# Tuning a minibinder for a TRAP transporter subunit

Target, a bacterial TAXI family TRAP transporter solute-binding subunit: MADLRGKRVSVGSPGSGTEVTALRILRAAGIDPDRDIRKERLGVAPSADALKDRKIDAFFWSGGLPTPAVLDLASTPGIRAKIVPMDDLVEPLRKEFGPLYFRAVISRVVYPGMDQPVPTIGVANLLVVHQDFPEDLAYRITRLIFERKAELETVHAEAKNITLLRITGRTPIPFHPGAARYYRERGVPGF

Starting minibinder, 63 residues: MKKIKLEDLKFKVEKEPDGSALRVYRDGELIIYIINYDDDGSGRKFNKKLTKMLKELIEEMER

Predicted structure:
Amino acid sequence: MADLRGKRVSVGSPGSGTEVTALRILRAAGIDPDRDIRKERLGVAPSADALKDRKIDAFFWSGGLPTPAVLDLASTPGIRAKIVPMDDLVEPLRKEFGPLYFRAVISRVVYPGMDQPVPTIGVANLLVVHQDFPEDLAYRITRLIFERKAELETVHAEAKNITLLRITGRTPIPFHPGAARYYRERGVPGF
Amino acid sequence: MKKIKLEDLKFKVEKEPDGSALRVYRDGELIIYIINYDDDGSGRKFNKKLTKMLKELIEEMER
């Protein structure tokens, strides 16, 4: 992370979740994104292209595994790109911003040319409902997602991570009572 | 909140800079939201599939 000082770094598209996370990571690493890097604001595909063209030195992205633009970059002959470990920043991010950030690992089989697994930062996606949303409907939606998860997996590989083991009772916003009832019935700790 | 009827809902699957969002409105008020990141359309496909699943559930509850 400190190696980014003075480098050309893409932090993600303007207004994106990638941009928010990238700036938080840089600051957690002691890097002022407005002073210490030459900041670019590109999506993952333009960032991968810019790296291939040697127009930037590094980029951030938020995405599931594999991310097609990153797979393309890693598969490009003559390109040697490296994924930077950043799991040491998880606890500072959790402390400041809450438990949406967690330790994750990019398996060495995800992208060609990886020598070892890369410890990184995971970010939870939340299905959010209005606070006055009917309890029974929230319960049934929660149950529906877990019971029909396989259908979601056919169109989005990250849906395999919809598991009770990943459910925590501590979130940046409260669980709706209907969702909480579902998790309690399934024996999830903390509900 | 009053009973939610499918006919009163508007489902919008919208492109975001780094993915796709599903937003569901009743009477102009946002009641369901999720964003799914992708660069290959898989988050959009997830949101479309989830939309179909939600509509089926709500229809079933109305019978």

The site includes a target strand (N125 to H130) that pairs with the binder's third strand, a largely hydrophobic target surface (L137 to H156) beneath the binder's helix, and target loops around S16 and S62. All structures and outcomes here come from computer prediction, not from experiment.

Each trial modifies the incumbent, the best design so far. Residues belong to the binder unless marked as the target's.

## Trial 1

Problem: Is binding impaired by M1N+D18Q+I32M+F46L?

Solution: Yes, it is predicted to be impaired. N1 gives up methionine's packing around target F133, and Q18, also in a loop, trades hydrogen bonds to target G17 and T18 for a backbone bond to target G15. Broader strand packing by M32 apparently cannot compensate, while L46 keeps the same partners.

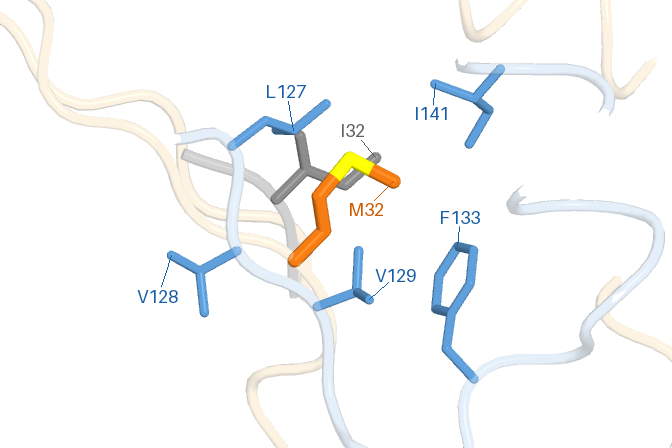
I32M near target L127, V129 and F133, with the old side chain gray, the new one orange and target residues blue. These views use one predicted model apiece and draw its polar contacts as dashes; the text counts only contacts that most of the models share.

## Trial 2

Problem: If the incumbent acquires I32V+M53I+E56I, which way does binding move?

Solution: Downward, the prediction says. On the helix, I56 cannot form glutamate's salt bridge with target R148, and I53 no longer reaches target L152. These losses probably outweigh V32's added contact with target V129.

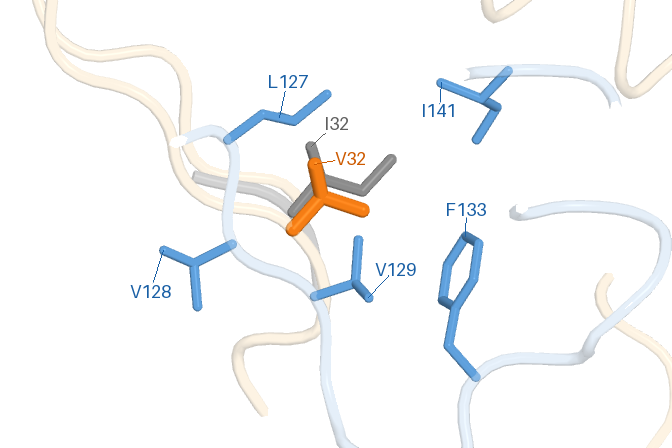
I32V beside target V129 and F133.

## Trial 3

Problem: Is binding worse or better with D39F+K45W+F46L+E56D?

Solution: Worse, as modelled. Loop residue F39 meets target S62 but loses aspartate's contacts with target V44, P68 and A69. W45 only grazes target V155. D56 keeps its charge yet loses the salt bridge, suggesting that reach matters too.

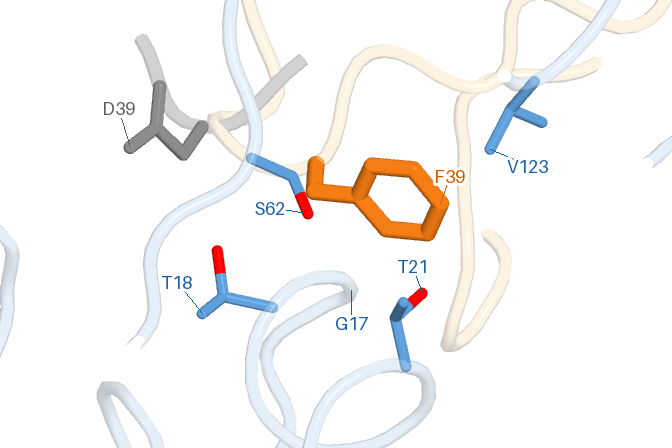
D39F near target T18 and S62, with the old binder overlaid on the new pose.

## Trial 4

Problem: Would the M1N+D18L variant bind better or worse than the incumbent?

Solution: It is expected to bind worse. N1 again leaves the target. L18 still rests against target S16, but its hydrocarbon side chain cannot hydrogen-bond to target G17 or T18. Either loss could be responsible.

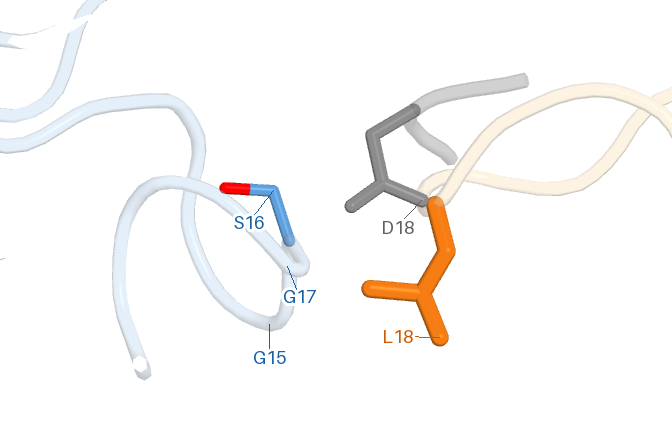
D18L near target G15, S16 and G17, with the old binder overlaid on the new pose.

## Trial 5

Problem: Is the M1N+D18Y+L57M variant a weaker or stronger partner?

Solution: Much weaker, by prediction. Neither N1 nor Y18 holds a lasting contact, whereas M57 retains leucine's partners, target R140, I141 and L144. The loop changes are therefore the likelier cause.

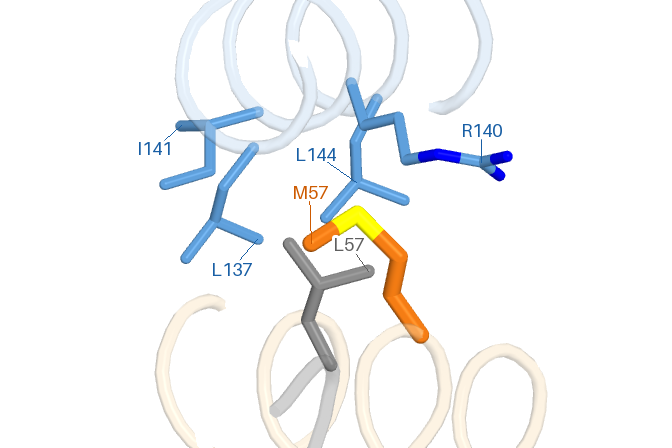
L57M among target R140, I141 and L144.

## Trial 6

Problem: Is binding impaired by I34H+G43D?

Solution: No, predicted binding is preserved. On the strand, H34 keeps target L127, adds target N125 and hydrogen-bonds to the backbone of target L126. Helix position 43 still only brushes target H156. The extra contacts bring no evident gain, so the starting design remains the incumbent.

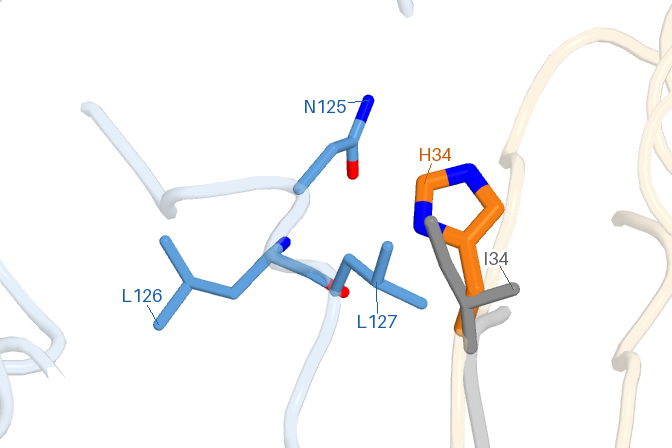
I34H alongside target N125, L126 and L127.

## Trial 7

Problem: If the incumbent acquires I35S+D39Y, which way does binding move?

Solution: Upward, as computed, and both changes carry forward. Y39 keeps target V44, exchanges target P68 for S62 and T67, and hydrogen-bonds to the target backbone at S62 instead of A69. A ring tipped with a hydroxyl plausibly suits this partly polar patch. Strand position 35 stays marginal, though its contribution cannot be separated.

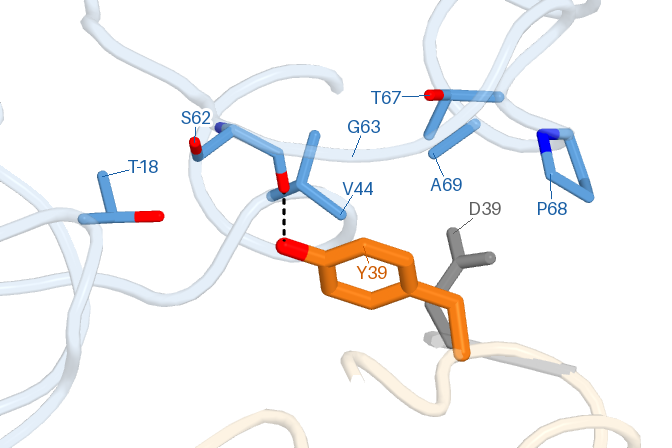
D39Y among target V44, S62 and T67.

## Trial 8

Problem: Is binding worse or better with E7K+I34N+L50F?

Solution: Neither; modelled binding is about unchanged, and the incumbent stays. Helix residue F50 settles against target L127 and I145, where leucine made little contact, yet the set shows no net benefit. N34 still meets target L127, and loop position 7 remains off the interface.

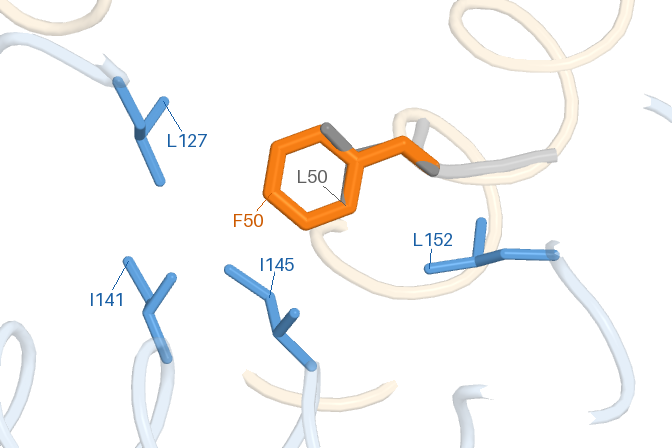
L50F facing target L127 and I145.

## Trial 9

Problem: Would the G19A+R26Q+I34N+N36Q variant bind better or worse than the incumbent?

Solution: Better, according to the prediction, and it becomes the incumbent. N36 only skimmed target N125; the longer Q36 hydrogen-bonds to target H156, which may explain the gain. N34 keeps target L127. A19 and Q26, on the second strand, make no stable target contact, but could act through the fold.

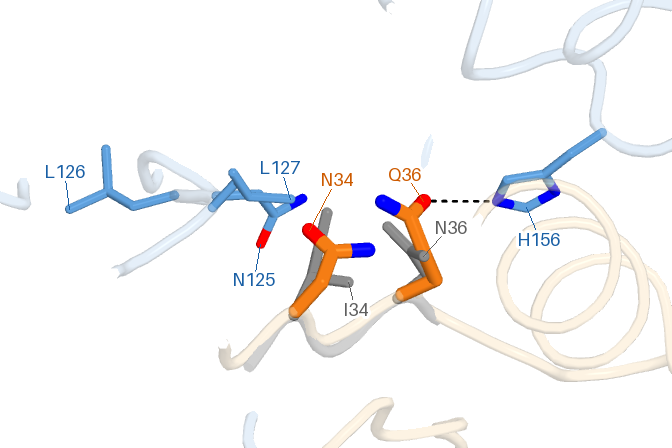
I34N+N36Q near target N125, L127 and H156.

## Trial 10

Problem: Is the D18I+Y33M+Q36E+L54I variant a weaker or stronger partner?

Solution: Weaker, it appears from the prediction. I18 loses aspartate's hydrogen bond to target S13, and neighbouring P17 comes away from target G15 and S16. That loop is the likeliest cause, since M33 keeps its backbone pairing with target V128, E36 its bond to target H156, and I54 its packing against target I141.

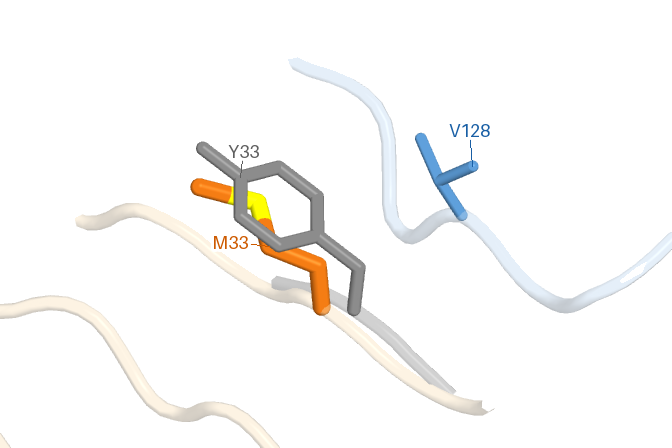
Y33M beside target V128.

## Trial 11

Problem: Is binding impaired by Y39L+S42T+L50Y+E56W?

Solution: Yes, predicted binding is severely impaired. L39 keeps target V44 but loses the hydrogen bond to target S62, and W56 forfeits the salt bridge. Those polar losses probably dominate, as T42 preserves serine's bond to target H156 and Y50 lies against target I145.

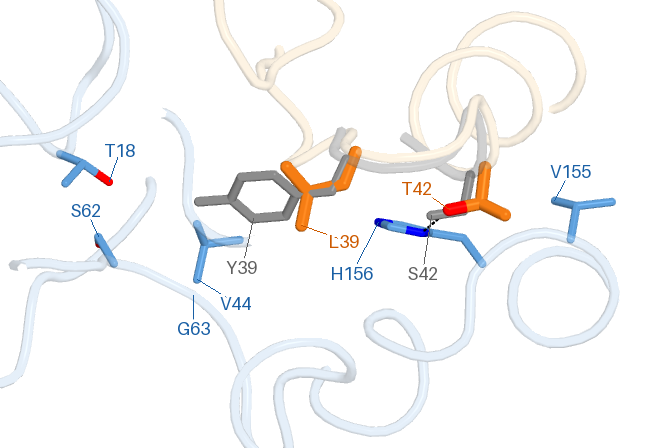
Y39L+S42T near target V44, S62 and H156.

## Trial 12

Problem: If the incumbent acquires N47L+L50F+T51S, which way does binding move?

Solution: Upward, as modelled, and all three helix changes are kept. The larger F50 engages hydrophobic target L127, L144 and I145, while N34 and S35 gain hydrogen bonds to the target strand. L47 and S51 make no persistent target contact. Because the set containing L50F in trial 8 was neutral, any benefit from the ring may depend on its surroundings.

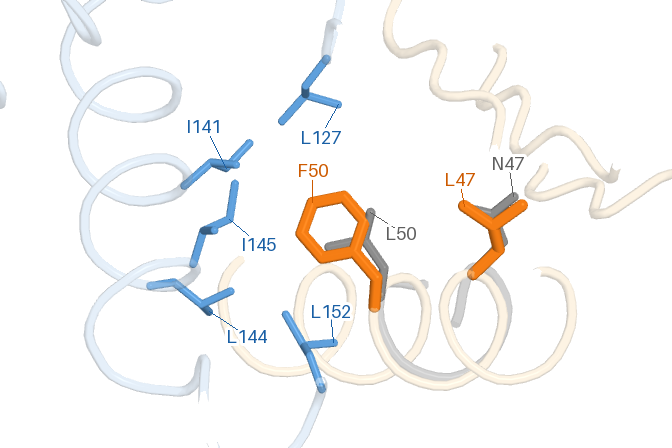
N47L+L50F with target L127, L144 and I145.

## Trial 13

Problem: Is binding worse or better with I4H+Y37F?

Solution: Worse, by prediction. Both positions keep their partners, so the contacts explain little, although M1 loses target H130 and L57 loses target L137. Polar histidine may be a poor match for target F133, P134 and L137, or the hydroxyl of strand residue Y37 may matter.

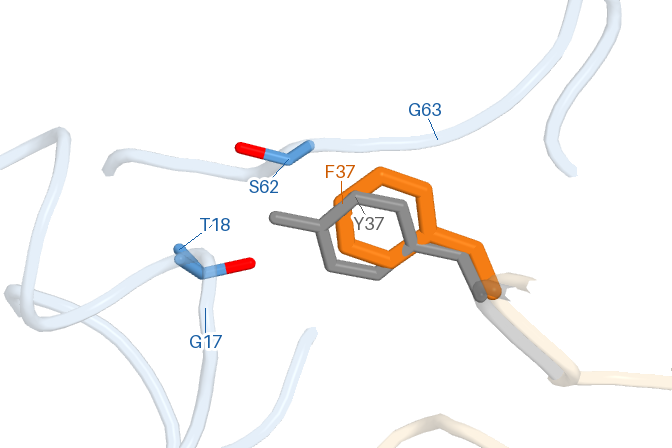
Y37F beside target S62 and G63.

## Trial 14

Problem: Would the Y37M+K49Q variant bind better or worse than the incumbent?

Solution: Neither; it is expected to bind about the same, and is not adopted. M37 keeps target S62 but loses target G63. On the helix, Q49 gives up target V155 and gains a hydrogen bond to target E151. Gains and losses may cancel.

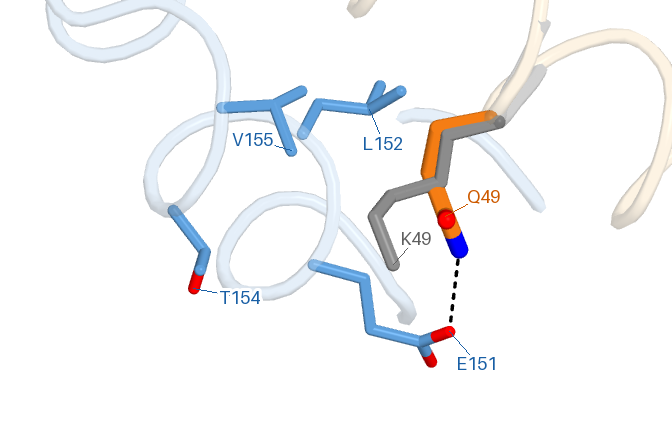
K49Q near target E151, L152 and V155.

## Trial 15

Problem: Is the L30K+Y39F+F50W variant a weaker or stronger partner?

Solution: Far weaker, as computed. Lacking the hydroxyl, F39 loses the hydrogen bond to target S62. Bulky W50 leaves target L127 for target I141 and L152, perhaps disturbing the strand, where N34 and Q36 lose hydrogen bonds. Position 30 remains peripheral.

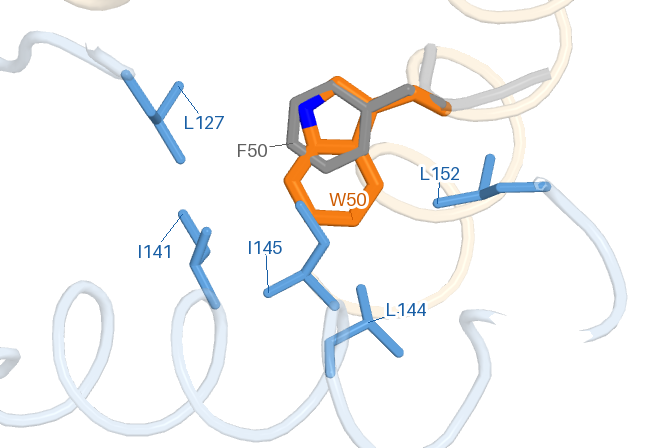
F50W among target L127, I141, L144, I145 and L152.

## The resulting design

The overall best comes from trial 12: MKKIKLEDLKFKVEKEPDASALRVYQDGELIIYNSQYDYDGSGRKFLKKFSKMLKELIEEMER

It carries G19A+R26Q+I34N+I35S+N36Q+D39Y+N47L+L50F+T51S and is predicted to bind far better than the start, with a confidently modelled interface.

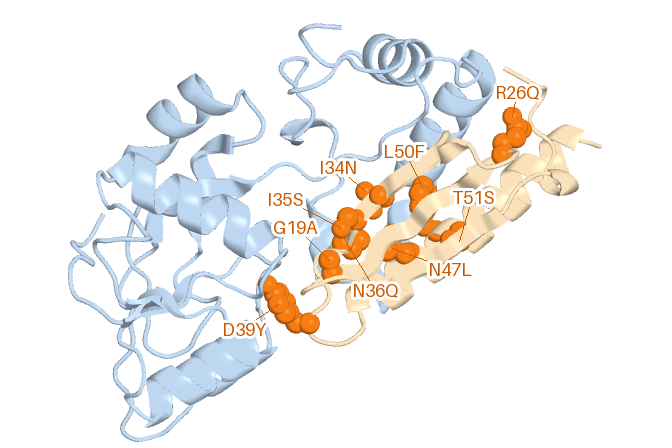
The final complex, with the target pale blue, the binder pale orange and side chains that differ from the start as orange spheres.

## What this target wants

The predictions favor a strand paired through the backbones of I31 and Y33 with target H130 and V128, followed by polar N34 and Q36 to reach target N125, L126 and H156. Alongside it, they favor a hydrophobic helix face of F46, F50, M53, L54, L57 and M61, with E56 long enough to meet the positive charge of target R148.

In the loops, they favor nonpolar M1 and I4 around target F133, a small hydrogen-bond acceptor, D18, near target S16, and Y39, which combines packing with a bond to the backbone of target S62.

They argue against replacing M1, D18 or E56, putting a purely hydrophobic residue at 39, or enlarging F50 to tryptophan. Since every trial combines changes, these preferences are inferences from patterns rather than isolated effects.